# Reading a minibinder's interface, change by change

A phenylalanine sits on one of the helices of our target, a bacterial anti-sigma factor antagonist, offering a flat, oily ring for a partner to lean on. Around it lie isoleucines, serines and a few charged side chains. We approach this site with a helical minibinder of 84 residues. Nothing here is measured: the structures are computed, and the effect of each change is inferred from how a model rates the interface.

Target sequence: MKVELIDHDGVIVVSPSGEIDMYSSPELRKQLLSLIKKKTSPIIVALRDVSYIDSSGIATFVEALKRMMPYKGKLKITEIPESIMKIFNFSKLDKVFEMYETIDDAIKS

Starting binder: GNAVIDRLVAEAERLAKELKGEPNERRFLLDSVRRAREYAREGKVDHPEYEIPLDGIEEVADQLKDNPDLKKVLARFLEEARKQ

Predicted starting complex, target first:
Amino acid sequence: MKVELIDHDGVIVVSPSGEIDMYSSPELRKQLLSLIKKKTSPIIVALRDVSYIDSSGIATFVEALKRMMPYKGKLKITEIPESIMKIFNFSKLDKVFEMYETIDDAIKS
Amino acid sequence: GNAVIDRLVAEAERLAKELKGEPNERRFLLDSVRRAREYAREGKVDHPEYEIPLDGIEEVADQLKDNPDLKKVLARFLEEARKQ
């Protein structure tokens, strides 16, 4: 699993690829926590290249959301493949996250 | 205890081989069951992450249509895991 940080018109986009599971989520967590330490907002996560996510991967996003609350930071998830959206639904978290179809929509919101 | 949870995990793994449908649904179910067991073994039952795999197992179990034995095993697993 790779995690790329992309500057999209001055906004940081976190772009993981492959599978986010208990073995790979620590690297994603490290990148998210680094941005949170800088009080980055918004943080946009693009899941277009993600093929699978387990409960550890979802927990990483929940932790990021909670850690961003003290500075009113915004975590936005975008480009979610249908199979990944189903997993968010199984975890009852599909309505917890701000989700957008495209990166541009997430930026404009 | 942990011995009951370990037995229920083994039963869930065996019964899940008969699941039909999307491979990611079966995989997510089994990964969630295994993760919850690992949290129980590590004494992490008070971590906020403990509930995420349990909620996932519950939702998958609620959507099972043709696997009554697996539904029963998962319901028992949830009962035992939530006692931790």

That phenylalanine is the target's F90. The binder meets the site mainly with its second and third helices. The second reaches the target's loop around Y52, the third lies against the target's S55, I58 and A59, and both touch F90. Each design modifies the running best and is compared with it, beginning with the starting binder.

## 1. What does R27M do?

Prediction: The design is expected to be a much weaker binder. On the binder's second helix, R27 forms a salt bridge with the target's E19, lies against its Y52 and makes a backbone hydrogen bond with that tyrosine. With methionine, the model finds no convincing way to dock the binder. Methionine is long and flexible too, but uncharged, which suggests the pairing with E19 matters.

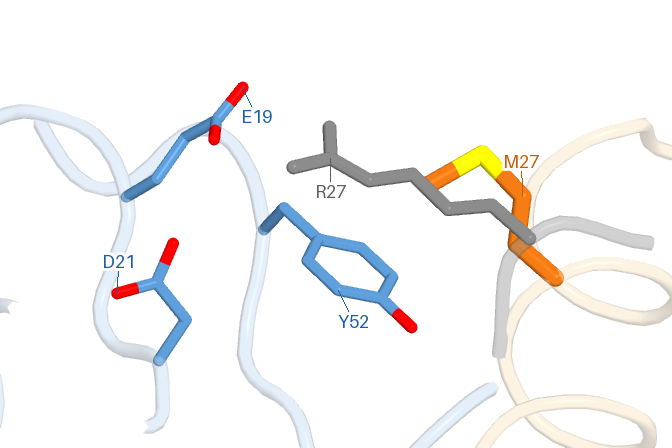
Close-up of R27M by the target's E19, D21 and Y52, with the old side chain gray, the new one orange and target residues blue. Each close-up shows one of several predicted models, with close polar atoms joined by dashes; a bond that most other predictions lack is treated as absent in the text.

## 2. How does the charge reversal D62K fare?

Prediction: It scores above the start and becomes the running best. D62, on the third helix, has no lasting target contact, while the new lysine sits near the target's K92. Like charges repel, so this contact does not explain the gain. A new salt bridge elsewhere, from the binder's E25 to the target's K86, may contribute.

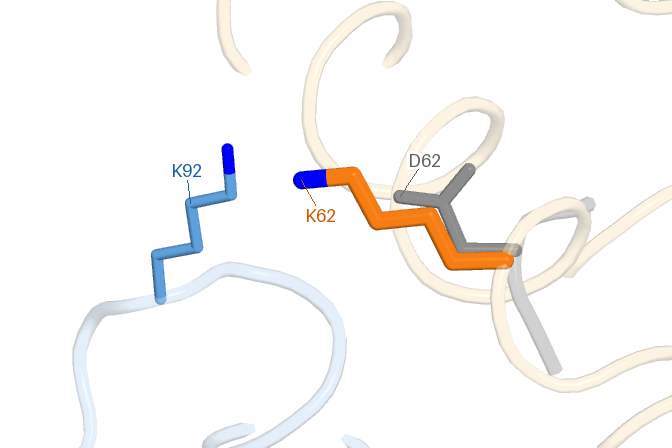
D62K shown with the target's K92.

## 3. What comes of D46G/P53A/V60Y/D66E?

Prediction: The set comes out ahead, and all four changes are carried forward. Binder positions 46 and 66 lie in loops without steady target contact, and A53 only grazes the target's S55, where proline packed. Y60 meets the target's F90 as valine did, but offers a broader, aromatic surface.

The binder's E49 also gains a hydrogen bond to the backbone of the target's S56. Meanwhile its R35 loses a hydrogen bond to S56, and its E25 trades the K86 salt bridge for simple packing. No one change can claim the gain.

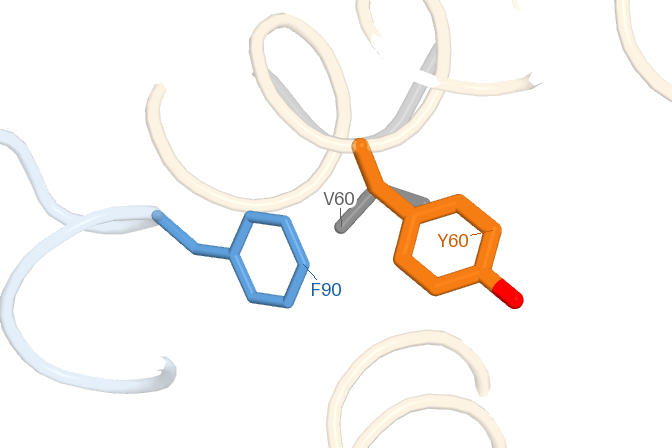
V60Y beside the target's F90.

## 4. Where does A12I/E25D/K65R lead?

Prediction: These changes are predicted to boost binding, giving a new running best. Only position 25, on the second helix, touches the target. The shorter aspartate still rests against the target's K86 and F90 and restores the salt bridge to K86, though the binder's Q63 loses a hydrogen bond to that lysine. The restored charge pair is a plausible contributor, but the other two changes could act through the binder's fold.

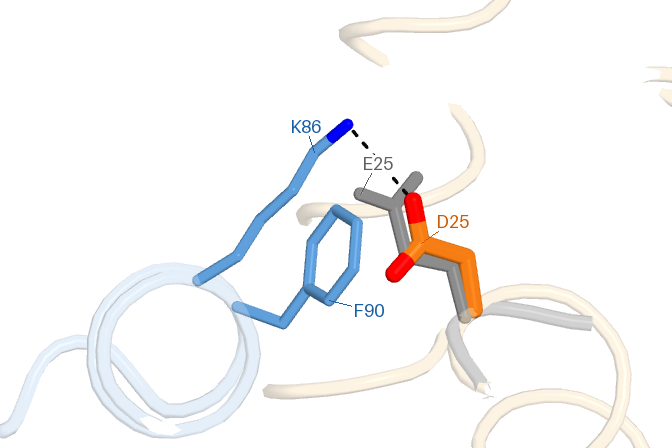
E25D with the target's K86 and F90.

## 5. What happens with R35V/E49F/A53D/D55L?

Prediction: The design scores far below the running best, and no reliable complex emerges. The binder's R35 had rested on the target's M22, and its E49 had hydrogen-bonded to the target's S55 and the backbone of S56. Phenylalanine cannot make those bonds, which is one possible cause. Binder positions 53 and 55 had only brushed the target.

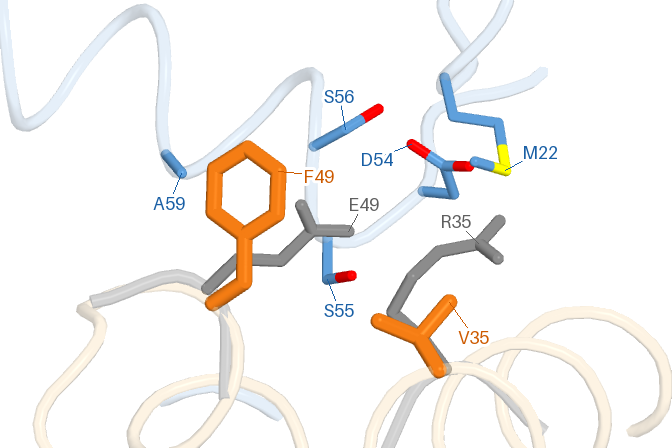
E49F and R35V near the target's M22, D54, S55, S56 and A59.

## 6. How does D55E/E58R/K62F/Q63L compare?

Prediction: It comes out behind. All four changes lie on the third helix. R58 gives up glutamate's salt bridge to the target's K92, and L63 keeps touching the target's F90 but loses glutamine's hydrogen bond to N89. F62 finds no steady partner. The longer E55 reaches the target's S91 and K92, and the binder's E59 takes up a salt bridge to K92, but these gains apparently do not compensate.

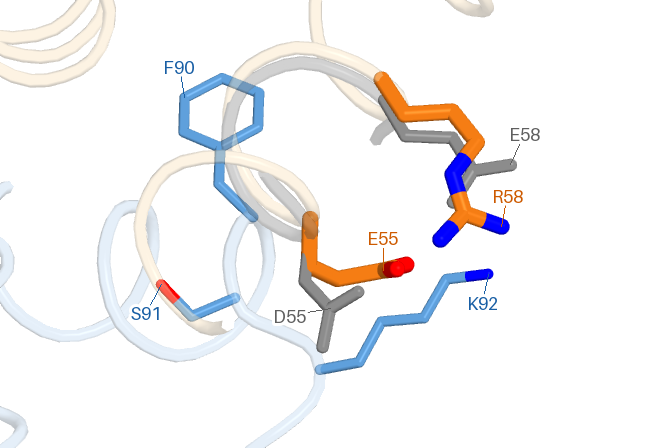
D55E and E58R alongside the target's F90, S91 and K92.

## 7. What is the effect of F28Q/R35W/Y60G?

Prediction: Binding is predicted to diminish sharply, and the binder shifts position. Its F28 had nestled among the target's D54, I58, I87 and F90. Glutamine retains only I87 of those, while lying against Y52 and adding a hydrogen bond to the backbone of I53. G60 hardly reaches the target's F90. Although W35 spreads over the target's M22, S55, S56 and A59, that seems a poor trade for two aromatic rings on the hydrophobic patch.

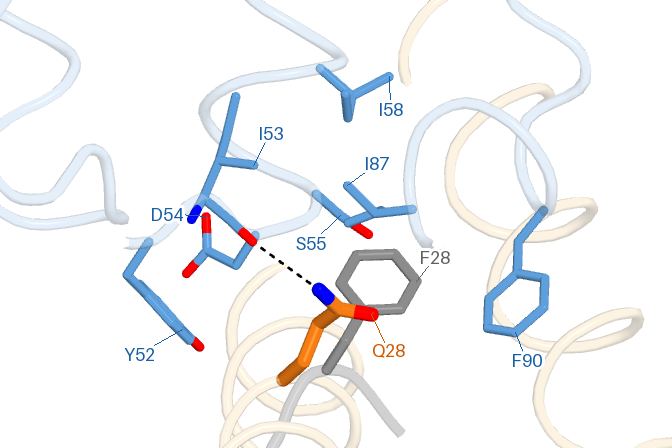
F28Q among the target's Y52, D54, I58, I87 and F90.

## 8. What about F28D/I52V/D55E/Q63R?

Prediction: A much weaker binder is expected, with no trustworthy docked structure. Aspartate puts a negative charge where the binder's F28 met hydrophobic side chains and the target's acidic D54, making it a natural suspect. But valine also trims the binder's I52, which lay against the target's S55, I58 and A59, and arginine replaces the hydrogen-bonding Q63. The blame cannot be divided.

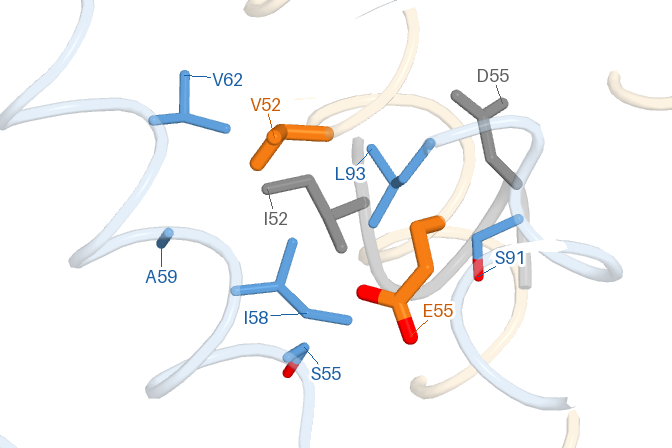
I52V and D55E with the target's S55, I58, A59, V62, S91 and L93.

## 9. Where does E49K/A53R/E59R/Y60F land?

Prediction: It lands far behind, and the model cannot place the binder with confidence. The third helix gains three positive side chains. Lysine cannot accept hydrogen bonds as E49 does at the target's S55 and S56, and R59 replaces an acid beside the target's F90, where K92 might repel it. Y60F removes just a hydroxyl, but its own effect is hidden among the rest.

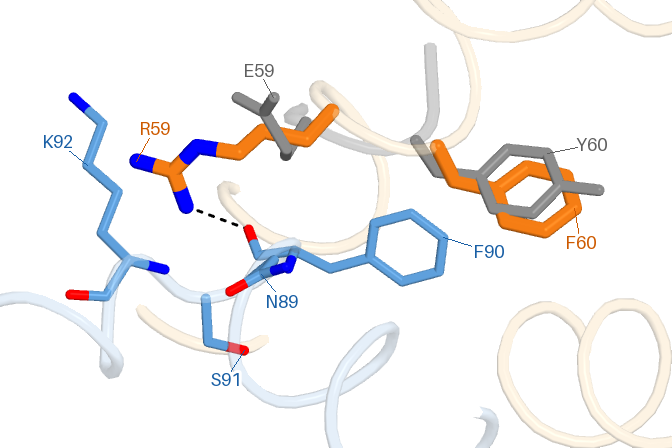
E59R and Y60F by the target's N89, F90, S91 and K92.

## 10. What does R35N/E49H/Y60F bring?

Prediction: This combination is predicted to be very harmful. N35 stays on the target's M22 and adds hydrogen bonds to D54 and S55, while F60 still meets the target's F90. H49, however, touches only the target's A59, losing glutamate's bonds to both serines. The binder's F28 also parts from the target's I58, and its E58 from K92. Losing E49's bonds may loosen the wider interface, though the change is not tested alone.

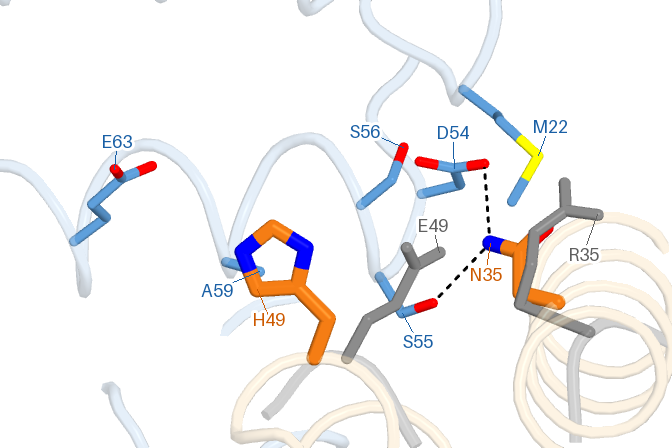
E49H and R35N near the target's M22, D54, S55, S56, A59 and E63.

## 11. How does the binder respond to A53L/E59I/Y60G?

Prediction: It scores well below the running best, without a dependable binding position. The binder's E59 and Y60 both lay against the target's F90. Glycine removes the ring altogether and tends to destabilize helices, so it may cost both contact and shape. Leucine and isoleucine add hydrophobic surface, but do not rescue the design.

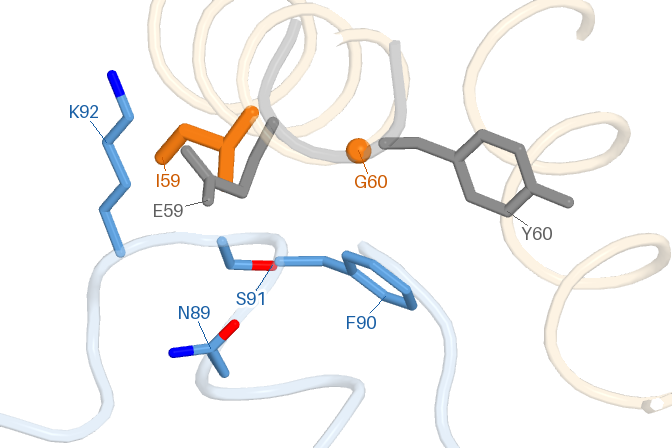
E59I and Y60G, laid onto the earlier design's pose, with the target's N89, F90, S91 and K92.

## 12. What follows from D31E/E49G/Y60F/Q63L?

Prediction: A large drop in binding is predicted, and the docking is uncertain. G49 and L63 remove side chains that hydrogen-bonded to the target's S55, S56 and N89. D31E keeps the charge but lengthens a side chain that bonded to the target's Y52. Every design with Y60F so far also replaces E49, so the tyrosine's hydroxyl cannot be judged separately.

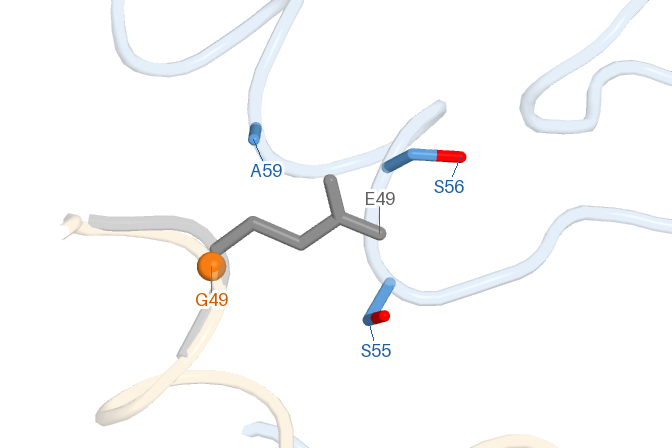
E49G next to the target's S55, S56 and A59.

## 13. How does D31A/R35K/D55E/Y60E turn out?

Prediction: It comes out far behind, with no credible complex. Alanine removes the binder's acid near the target's D54, which might ease repulsion, but it also gives up the hydrogen bond to Y52. E60 puts a charge where an aromatic ring met the target's F90. Either could outweigh the milder swaps at binder positions 35 and 55.

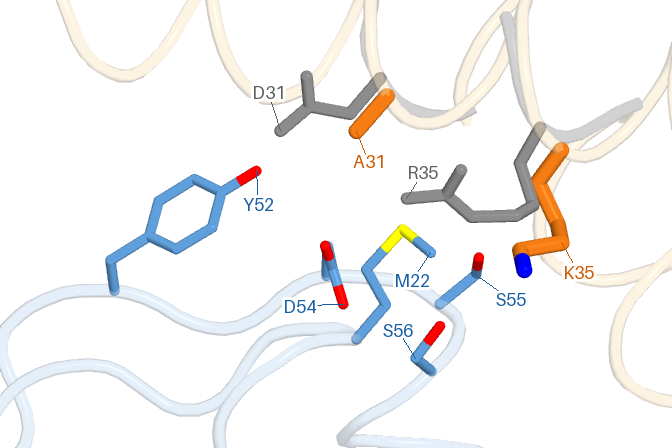
R35K and D31A with the target's M22, Y52, D54, S55 and S56.

## 14. What do we get from N24P/D25E/P68E?

Prediction: The result is expected to be a weaker binder. Early in the second helix, N24 had hydrogen-bonded to the backbone of the target's S51 and rested on Y52. Proline does neither, touching the target's S83 instead, and the binder's Q63 loses its bond to N89. E25 keeps the salt bridge to the target's K86, and position 68 makes no steady contact, so N24P looks the likeliest cause.

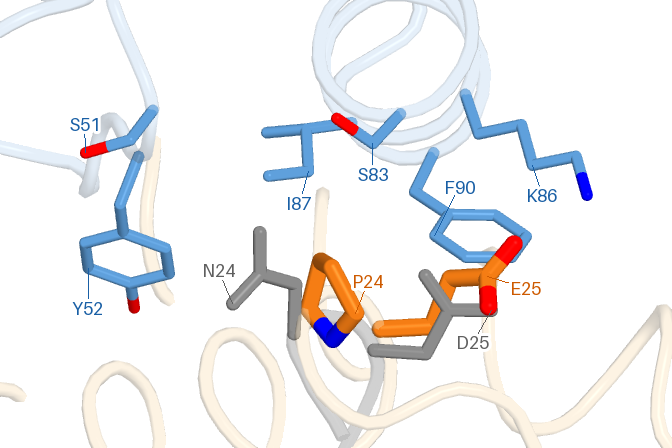
D25E and N24P near the target's S51, Y52, S83, K86, I87 and F90.

## 15. What difference does A3R make?

Prediction: The design scores about level with the running best, which stays in place. Position 3 is on the binder's first helix, and neither alanine nor arginine holds a target contact there. The binder's I52 picks up a contact with the target's L93, to no evident benefit.

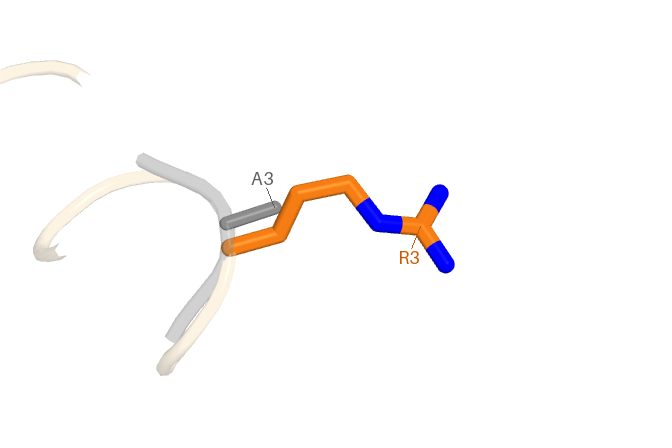
A3R, with no target residue close enough to be drawn.

## 16. What does F28E/R35E/E49L/A53K do?

Prediction: The set is predicted to be very harmful, leaving no convincing complex. Glutamate replaces the ring that met the target's I58, I87 and F90, while leucine replaces the acid that bonded to its serines. Charge thus arrives at an oily spot and leaves a polar one. The new charges at binder positions 35 and 53 may add to the damage.

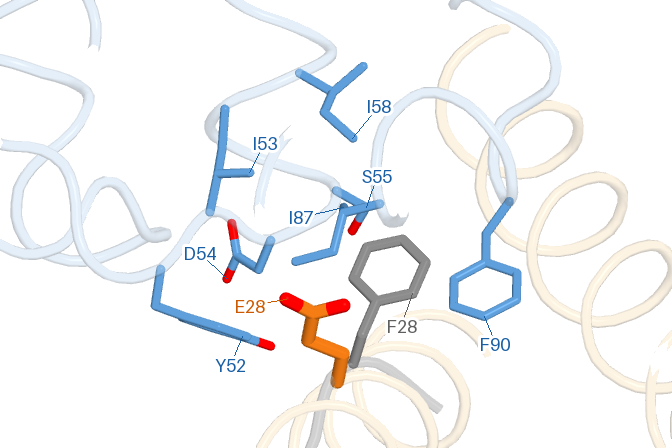
F28E, laid onto the earlier design's pose, among the target's Y52, D54, I58, I87 and F90.

## 17. How does E22P/K44R/A53I fare?

Prediction: The changes are predicted to be harmless but no help, and are not kept. P22 and R44 sit in binder loops, with proline just brushing the target's K86. I53 makes fuller contact with the target's S55 than alanine did, but the binder's I52 loses S55 and its F28 loses the target's I58. These shifts may cancel out.

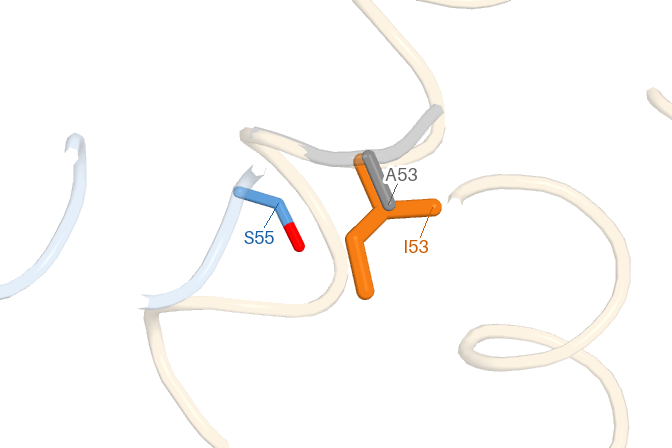
A53I beside the target's S55.

## 18. What comes of K44R/V45T/E58D/D69E?

Prediction: The design comes out ahead and becomes the running best. Only position 58 contacts the target, and aspartate keeps the salt bridge that glutamate made with the target's K92. A shorter side chain has less flexibility to lose on binding, which might help, but the contacts show no clear reason for the gain.

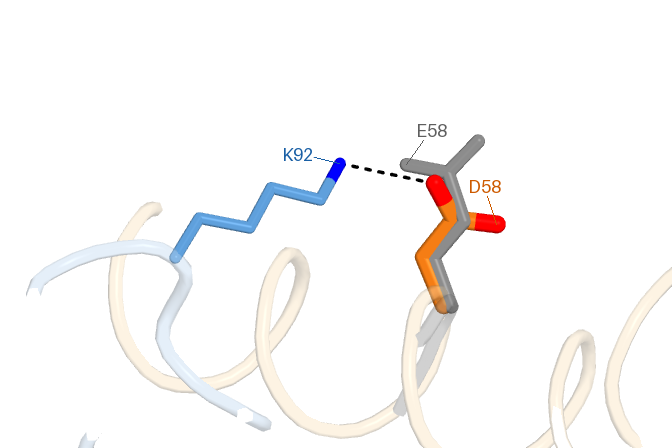
E58D with the target's K92.

## What does this target want?

The overall best is design 18, which combines the changes from designs 2, 3, 4 and 18. It scores far above the start, with a confidently modelled interface, though whether it really binds is unknown.

Final binder: GNAVIDRLVAEIERLAKELKGEPNDRRFLLDSVRRAREYAREGRTGHPEYEIALDGIDEYAKQLRENPELKKVLARFLEEARKQ

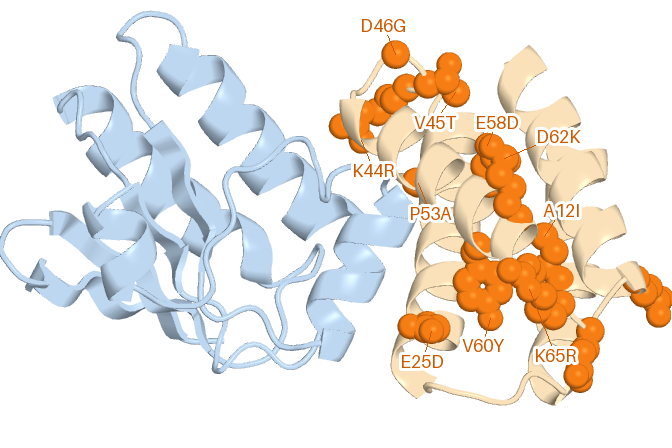
The whole final complex, with the target pale blue, the binder pale orange and side chains that differ from the start as orange spheres.

The predictions favor a hydrophobic core: an aromatic ring at binder position 28 against the target's I58, I87 and F90, another at 60 beside F90, and isoleucine at 52 against I58 and A59.

Around that core, they favor matched charges: arginine at 27 for the target's E19, and acids at 25 and 58 for its K86 and K92. They also favor keeping the binder's hydrogen bonds, from E49 to the target's S55 and S56, N24 to S51, D31 to Y52 and Q63 to N89, along with R35 on the target's M22.

The predictions argue against removing the charge at binder position 27, putting polar side chains at 28, placing glycine or an acid at 60, or replacing E49. Only the first of these is tested alone. The rest are patterns across combined changes, and deserve more caution.